The target is tRNA(adenine(34)) deaminase from Halobacteria.

Target sequence: MGSRFLPRAVTDETRSGSDDGTDQETHLRRALDLAREAAANGNTPFGSLLVRDGEVIAESENTTRTEEDITAHPELKLARWAARELDDGDAAATTMYTSTEPCPMCAGAIAISGLGRVVYSVDGETASELAPGDDSTLTSDLLERVGEIEVVGPELEAEGKAVHRENWNDEES

Starting nanobody (VHH), numbered sequentially along the chain: QVQLVESGGALVQPGGSLRLSCAASGFTSPILVARWYRQAPGKEREWVAGMRVILGSISYEDSVKGRFTISRDDARNTVYLQMNSLKPEDTAVYYCNVNSSGSYWGQGTQVTVSS

Backbone model:
Amino acid sequence: MGSRFLPRAVTDETRSGSDDGTDQETHLRRALDLAREAAANGNTPFGSLLVRDGEVIAESENTTRTEEDITAHPELKLARWAARELDDGDAAATTMYTSTEPCPMCAGAIAISGLGRVVYSVDGETASELAPGDDSTLTSDLLERVGEIEVVGPELEAEGKAVHRENWNDEES
Amino acid sequence: QVQLVESGGALVQPGGSLRLSCAASGFTSPILVARWYRQAPGKEREWVAGMRVILGSISYEDSVKGRFTISRDDARNTVYLQMNSLKPEDTAVYYCNVNSSGSYWGQGTQVTVSS
């Protein structure tokens, strides 16, 4: 169970489930797995990754509780990573896959970073309904209002909702 | 209504220069990213140069580095692409793309490099 305080670049021979494909569902399931890892580490259930040319180039999970940092959302950390590590052409060709629709804070960072595409599993309104009393997910969709980013979602909605239900039901227990 | 209008495309000889302009009108929100793309006949549109305004970063596709320069004139709300040492493989339709409160594309301007 590794530390997820900073985005992890994929630096070993780890590969996506497809050799050279753009398998959206595979990448989105990886985001859901990262969300489960965040929950297992005591954080809220959110995970994200960046893909370019069919290859995962960075991954992150929520660390807001373990870092005591309300901004430590996986999307924000990845947008910051992209701003530092990618030139504009690479950013424009990069897709973020994320377990839940980015909140307004993360949407702003994504837009500033120049990332070209976002695919999410559960929209913010649904996530808010599943986690009453938790403000880590907002219902607004600023990505479409800044308008420069291709946004796809919801996708794999049943699987994404299951991740939220598992986490929030356990916390009620 | 937001519009982008490219101009400056022409027929030039190899080794020549052109400056493309992308005049932006109707924008009420900050420009976040300005980019130039090009599309040669039978090819996919490819990114050429980008300016991430808030980050203050500029980058170029490898084949144009040192020859092309992206710039912006805030007072005229115009994005430029200065193209020097032009080669026949630079022949393409050049498109301006601006991201602000939406993603906007110009109509394109034809650049032809031929003797």
């Amino acid at each position: 169970m590794g530390s997820r305080f900073l985005p992890r670049a994929v630096t070993d021979e780890t590969r996506s489930g497809s050799d050279d494909g753009t398998d959206q569902e595979t990448h989105l399931r990886r985001a859901l797995d990262l969300a489960r890892e965040a929950a297992a580490n005591g954080n809220t259930p959110f995970g994200s990754l960046l893909v370019r040319d069919g290859e995962v180039i960075a991954e992150s999970e929520n660390t807001t509780r373990t870092e005591e940092d309300i901004t430590a959302h996986p999307e924000l950390k990845l947008a910051r990573w992209a701003a530092r590590e990618l030139d504009d052409g690479d950013a424009a060709a990069t897709t973020m896959y994320t377990s839940t629709e980015p909140c307004p804070m993360c949407a702003g960072a994504i837009a500033i970073s120049g990332l070209g595409r976002v695919v999410y599993s559960v929209d913010g309104e649904t996530a808010s309904e599943l986690a009453p009393g938790d403000d880590s997910t907002l219902t607004s969709d600023l990505l479409e209002r800044v308008g420069e980013i291709e946004v796809v979602g919801p996708e794999l909605e049943a699987e994404g909702k299951a991740v939220h239900r598992e986490n929030w039901n356990d916390e009620e227990s | 209504q937001v519009q982008l209008v490219e101009s400056g495309g022409a027929l030039v000889q190899p080794g020549g220069s052109l400056r493309l302009s992308c005049a932006a009108s109707g924008f009420t929100s900050p420009i976040l990213v300005a980019r130039w793309y090009r599309q040669a006949p039978g090819k996919e549109r490819e990114w050429v140069a980008g300016m991430r305004v808030i980050l203050g970063s500029i980058s170029y596709e490898d084949s144009v580095k040192g020859r092309f320069t992206i710039s912006r004139d805030d007072a005229r709300n115009t994005v430029y692409l200065q193209m020097n040492s032009l080669k026949p493989e630079d022949t393409a339709v050049y498109y301006c793309n601006v991201n602000s409160s939406g993603s906007y594309w110009g109509q394109g301007t034809q650049v032809t490099v031929s003797s």

All structures and effects described here are computed predictions for the binding interface, not measurements.

## Step 1: S59Y

Predicted affinity for the target after S59Y: reduced. In the starting design, CDR2 residue S59 rests against target D87 and hydrogen-bonds to the backbone of target D88. With tyrosine there, the complex cannot be modelled reliably. A small hydroxyl side chain can approach a backbone closely, and an aromatic ring probably does not fit the same space. The starting design remains the incumbent, the best design so far.

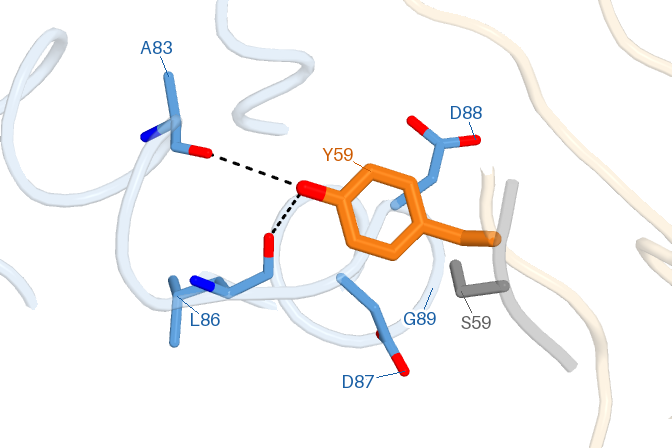
S59Y near target D87 and D88, with the old side chain in gray, the new one in orange and target residues in blue. Here and below, any dashes link polar atoms that lie close in one sampled model; the description keeps to bonds found in a majority of the models.

## Step 2: N99R and S103N

Under N99R and S103N, both in CDR3, predicted binding is far better. Originally, both binder residues lie against target E148. R99 now hydrogen-bonds to the backbone of target A111 and L115 and contacts A111, G114 and I149, while N103 only grazes target G147 and E148.

Arginine combines a long stalk with a tip rich in hydrogen-bond donors, which suits exposed backbone at the end of a helix. The contacts point toward R99, but this step cannot separate the mutations. Both enter the incumbent.

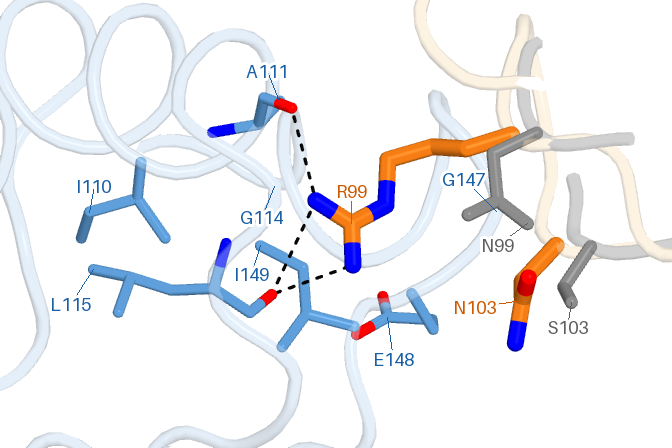
N99R and S103N with target A111, G114, L115, G147, E148 and I149.

## Step 3: R99Q

Consider R99Q. Relative to the incumbent, predicted affinity is lowered. Glutamine keeps the hydrogen bond to the backbone of target A111, but loses the bond to L115 and the close fit against A111, G114 and I149. In this background, the shorter, neutral side chain seems to replace only part of what arginine supplies. R99 stays.

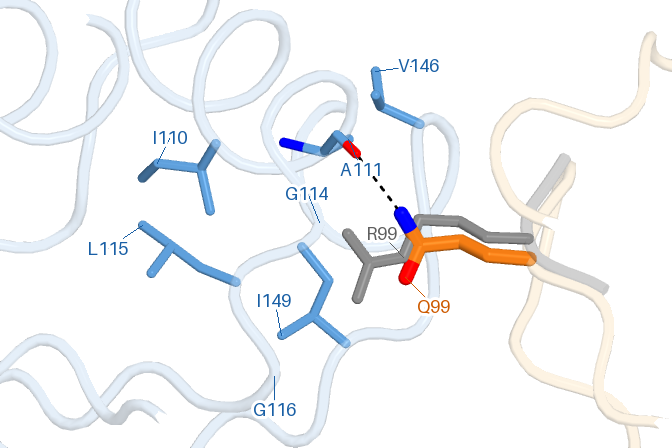
R99Q with target A111, G114, L115 and I149.

## Step 4: V33I and N97R

Predicted affinity after V33I and N97R: improved. In CDR1, I33 brushes target D88, A111, I112 and G114 just as valine does. In CDR3, N97 has no consistent contact, whereas R97 reaches target E148. Other binder residues join it: R35 gains contact and a salt bridge with E148, and Y37 hydrogen-bonds to it.

Added positive charge near this acidic residue is a plausible explanation, although a contribution from I33 cannot be excluded. Both mutations are carried forward.

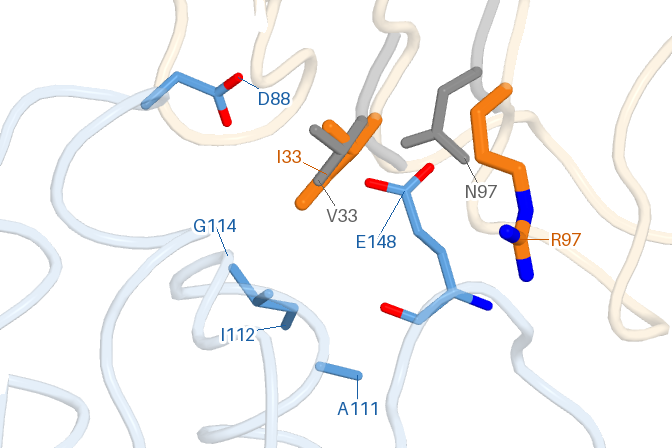
V33I and N97R with target D88, A111, I112, G114 and E148.

## Step 5: R52K and R99Q

Under R52K and R99Q, modelled binding is far worse, and no dependable complex emerges. In the incumbent, R52 of CDR2 hydrogen-bonds to the backbone of target L86 and S113 and lies against D87 and D88. R99 by now also engages target V146 and E148.

Lysine keeps the charge but lacks arginine's broad tip for bridging separate backbone groups. Since R99Q is already unfavorable in step 3, the cost of R52K itself is unknown. Neither is kept.

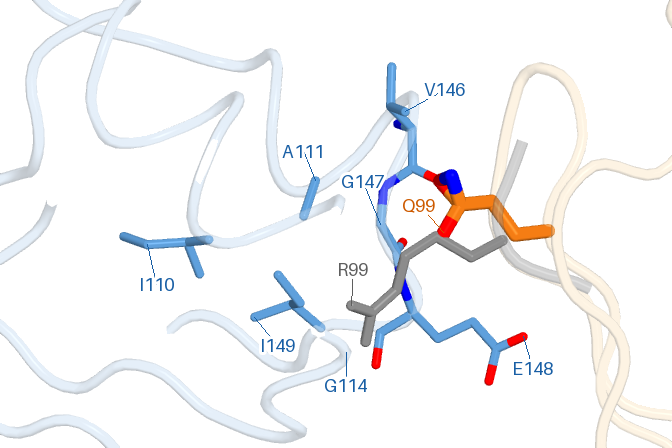
R99Q with target A111, G114, V146, E148 and I149.

## Step 6: S59M

Consider S59M. Predicted affinity falls far below the incumbent's, and the binder finds no trustworthy placement. Methionine is flexible, but it is longer than serine and has no hydroxyl to offer the backbone of target D88. As with tyrosine, a larger side chain seems ill suited to this spot. S59 stays.

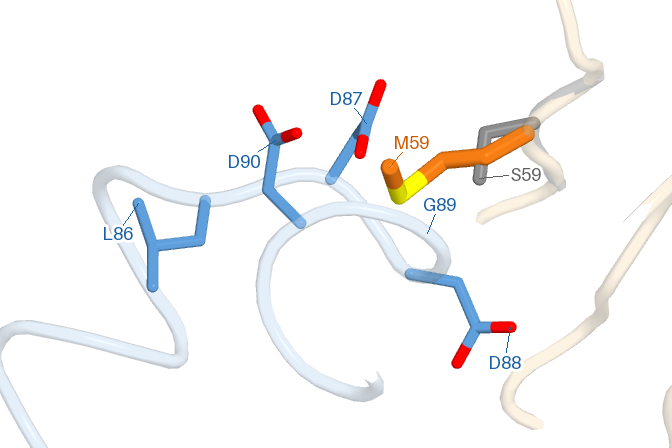
S59M, overlaid on the incumbent's pose, near target D87, D88 and G89.

## Step 7: R35N and R99L

Predicted affinity after R35N and R99L: greatly reduced. R35 in CDR1 forms salt bridges with target D88 and E148, touches A92 and hydrogen-bonds to the backbone of G114. Asparagine is too short and uncharged to be expected to do the same, and leucine's side chain cannot donate the hydrogen bonds of R99.

The variant has no reliable bound structure. Removing two positive charges from an acidic site is a likely cause, but the blame cannot be divided. Both are dropped.

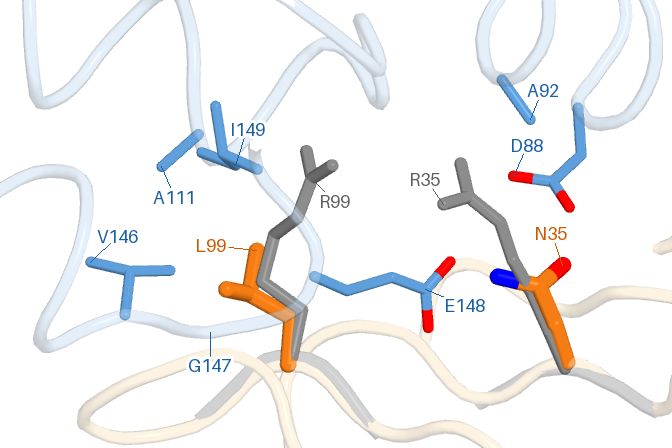
R35N and R99L, overlaid on the incumbent's pose, with target D88, A92, A111 and E148.

## Step 8: L32I and G50T

Under L32I and G50T, predicted binding is far worse, with the binding mode left uncertain. L32 in CDR1 only skims target A111 and V146, and G50 in CDR2 only skims target D88. Such light contacts do not explain the loss. Both new residues branch close to the backbone and might disturb their neighbors within the binder. The incumbent stands.

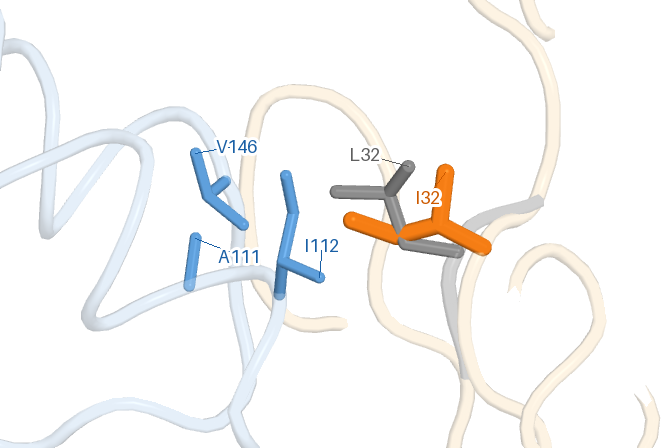
L32I, overlaid on the incumbent's pose, near target A111, I112 and V146.

## Step 9: S59R and N103F

Consider S59R with N103F. Predicted affinity is sharply lowered, and no convincing complex forms in the model. The pair removes the serine that bonds to the backbone of target D88 and the asparagine that, in the incumbent, bonds to the backbone of target E148.

Arginine might seem a natural partner for the target's D87 and D88, but it is again a large residue at position 59. Phenylalanine adds bulk without a hydrogen-bonding group. Either could be responsible, and neither is kept.

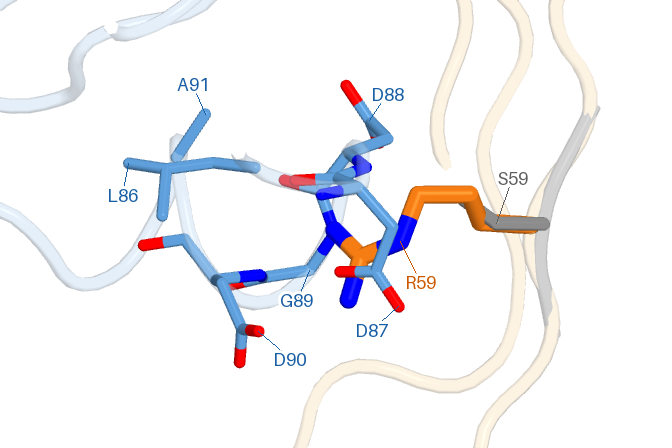
S59R, overlaid on the incumbent's pose, near target D87, D88 and D90.

## Step 10: G50K and L55H

Predicted affinity after G50K and L55H, both in CDR2: greatly reduced. L55 sits against target A83 and I112, a nonpolar patch that suits leucine better than a polar ring. Lysine adds a long side chain where G50, close to target D88, has none. The variant cannot be placed with confidence, so both crowding and a poorer hydrophobic match remain possible. Both mutations are discarded.

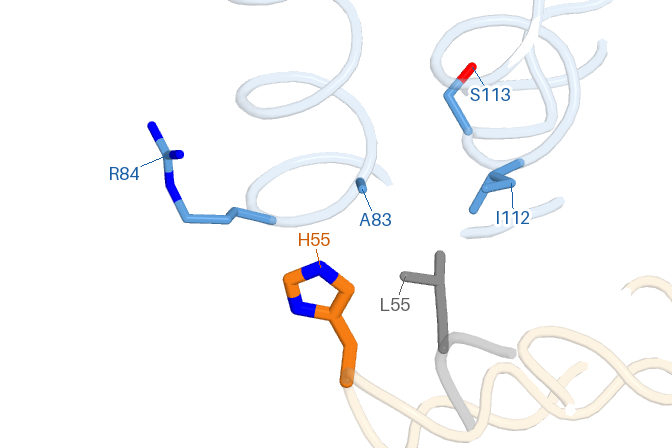
L55H with target A83, R84, I112 and S113.

## Step 11: R97N and R99K

Under R97N and R99K, computed binding is far worse. N97 loses touch with target E148, and binder R35 and Y37 lose their interactions with it too, reversing the gains of step 4. K99 keeps the hydrogen bond to the backbone of E148 but none of arginine's other contacts. Binder N103 settles against E148, evidently without making up the difference.

Because I33 is still present, the pattern suggests that R97 supports the network around E148, though R99K may share in the loss. The incumbent is unchanged.

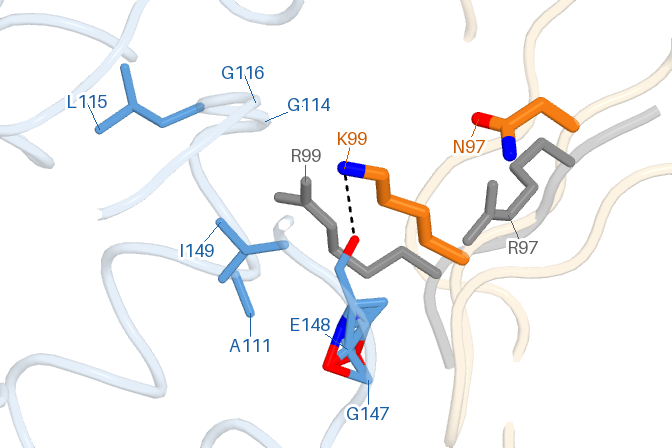
R97N and R99K with target A111, G114, L115, E148 and I149.

## Step 12: G50K and L55Y

Consider G50K with L55Y. Predicted affinity is much lower than the incumbent's, again without a credible bound structure. Tyrosine offers nonpolar surface to target A83 and I112, but is bulkier than leucine. G50K is shared with step 10 and could account for both results, so neither step shows whether position 55 tolerates a ring. G50 and L55 stay.

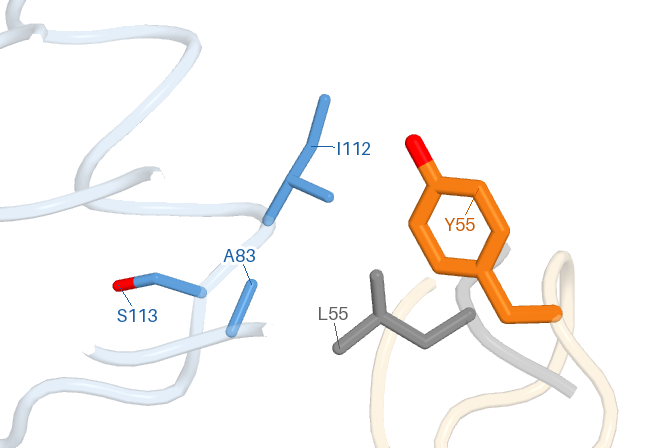
L55Y, overlaid on the incumbent's pose, near target A83, I112 and S113.

## Step 13: I33F and R97N

Predicted affinity after I33F and R97N: greatly reduced, with no settled binding mode. I33 lightly touches target D88, A111, I112 and G114, and phenylalanine may be too large for the space between them. R97N also removes the arginine beside target E148, as in step 11, so the ring's own effect is unresolved. Neither mutation is carried forward.

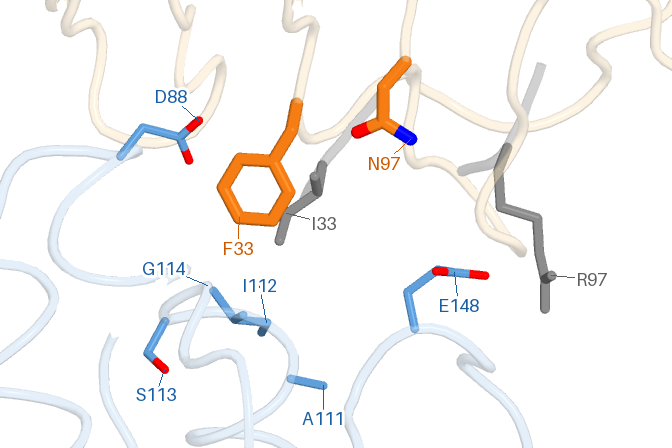
I33F and R97N with target D88, A111, I112, G114 and E148.

## Step 14: R99S

Under R99S, predicted binding is essentially unaffected. Serine gives up arginine's backbone hydrogen bonds and broad contact, and rests only against target G147. The rest of the binder adjusts: S29 bonds to the backbone of target R145, I33 meets target E148, and R35 leans on target G114. R35 fits less closely against E148 but keeps the salt bridge, while the Y37 bond to E148 and the S59 contact with target D87 disappear.

The new contacts may offset the losses. With R97 present, arginine at 99 is therefore replaceable, and a long list of contacts does not make a residue essential. With no gain, the incumbent keeps R99.

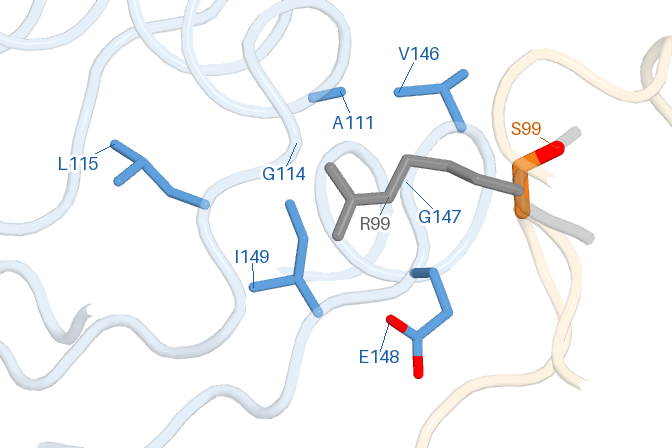
R99S with target A111, L115, V146, G147 and E148.

## Step 15: R97N and R99N

Consider R97N with R99N, which restores both starting residues. Predicted affinity is greatly lowered. N99 touches only target G147, much like S99 in step 14. This time, however, N97 makes no lasting contact, and binder R35 loses its salt bridge to target E148, along with the Y37 hydrogen bond.

The contrast suggests that a short residue at 99 is tolerable while R97 and R35 hold E148, although serine and asparagine need not behave alike. Both arginines stay.

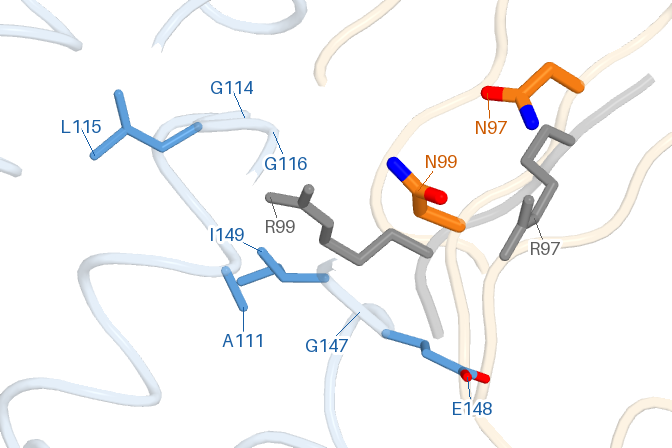
R97N and R99N with target A111, L115, G147 and E148.

## Step 16: S59E and S100L

Predicted affinity after S59E and S100L: reduced. E59 keeps the bond to the backbone of target D88 and lies against D87 and D88, but brings its negative charge close to that of D88. In CDR3, S100 shares a backbone-to-backbone hydrogen bond with target V146, whereas L100 only grazes V146 and G147. Binder R35, Y37 and R99 each lose an interaction with target E148.

Charge repulsion and a shifted CDR3 are both plausible costs. Neither mutation is kept.

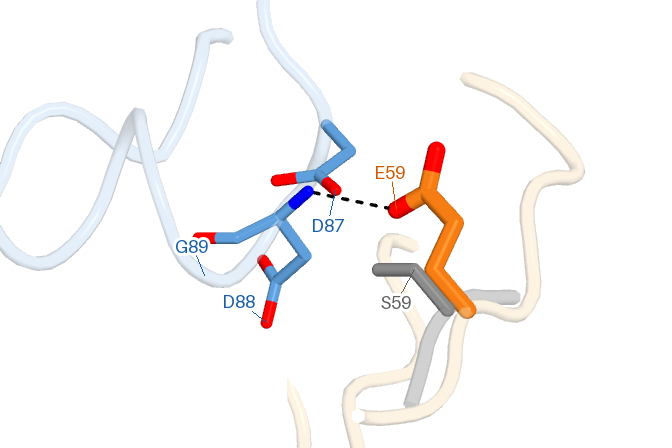
S59E with target D87, D88 and G89.

## Step 17: N103S

Under N103S, predicted binding is better. The starting serine returns, trading asparagine's bond to the backbone of target E148 for contact with target G147. Binder R99 gains a salt bridge with E148, and binder G102 forms a backbone-to-backbone hydrogen bond with target V146, while the Y37 bond to E148 is lost.

The smaller residue probably lets CDR3 settle more favorably along the target loop. The result also suggests that N99R drives the gain in step 2. This design becomes the incumbent.

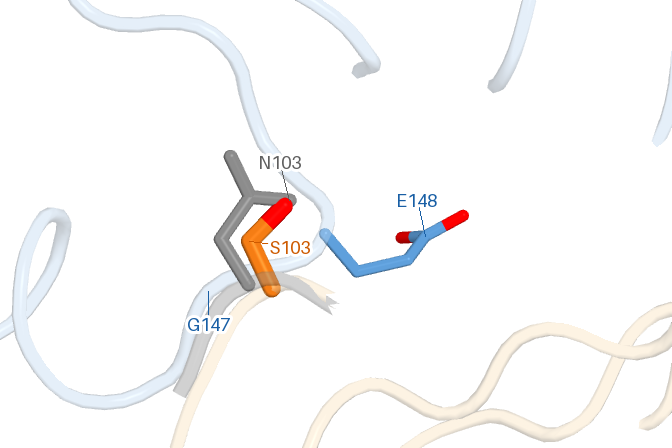
N103S, with the previous binder overlaid on the new pose, beside target G147 and E148.

## Step 18: R99K and S101Y

Consider R99K with S101Y. Predicted affinity drops far below the incumbent's, and the complex cannot be modelled reliably. R99 combines a salt bridge to target E148 with bonds to the backbone of A111, L115 and E148, and step 11 suggests that lysine reproduces little of this. S101 only brushes target R145 and V146, where tyrosine could crowd CDR3. Since position 99 tolerates serine, losing arginine may not be the whole explanation. Neither is kept.

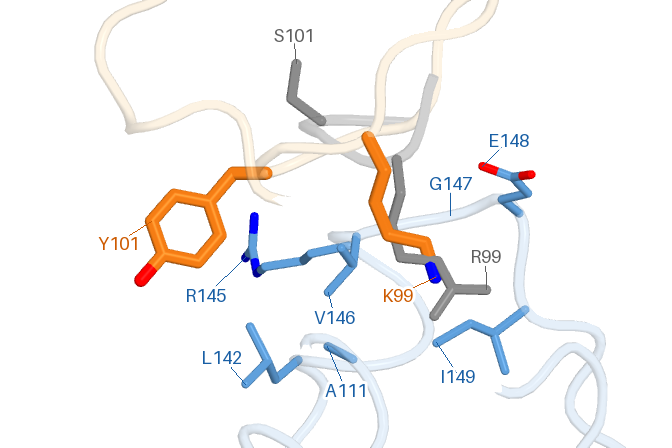
R99K and S101Y with target A111, R145, V146, E148 and I149.

## What the target wants

The best design comes from step 17 and carries V33I, N97R and N99R. It has a confidently modelled interface and is predicted to bind far better than the starting design.

Final sequence: QVQLVESGGALVQPGGSLRLSCAASGFTSPILIARWYRQAPGKEREWVAGMRVILGSISYEDSVKGRFTISRDDARNTVYLQMNSLKPEDTAVYYCRVRSSGSYWGQGTQVTVSS

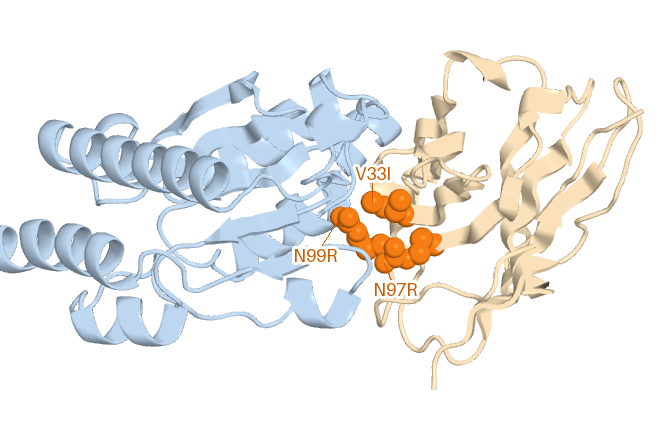
The final complex, with the target in pale blue, the binder in pale orange and side chains that differ from the start as orange spheres.

The predictions favor arginines around the target's acidic D88 and E148. Binder R35 forms salt bridges with both. R52 pairs with D88 and bonds to the target backbone, and framework residue W47 also hydrogen-bonds to D88. R97 appears to support the network at E148. R99 adds a salt bridge there and reaches the backbone of target A111 and L115, although serine does about as well in the one background tested.

Beside these charges, the models favor keeping the aliphatic binder residues I54 and L55 on the nonpolar patch formed by target A83 and I112, a preference inferred from contacts rather than isolated mutations. They also favor small residues where the binder meets target backbone: S59 at target D88, and S100, G102 and S103 along target R145 to G147.

The predictions argue against larger or acidic side chains at binder position 59, and against removing the arginines at 35, 52 and 97 or adding bulk at 50, 100 and 101. Apart from the single changes at 59, these warnings rest on paired mutations, so the share of each position remains uncertain.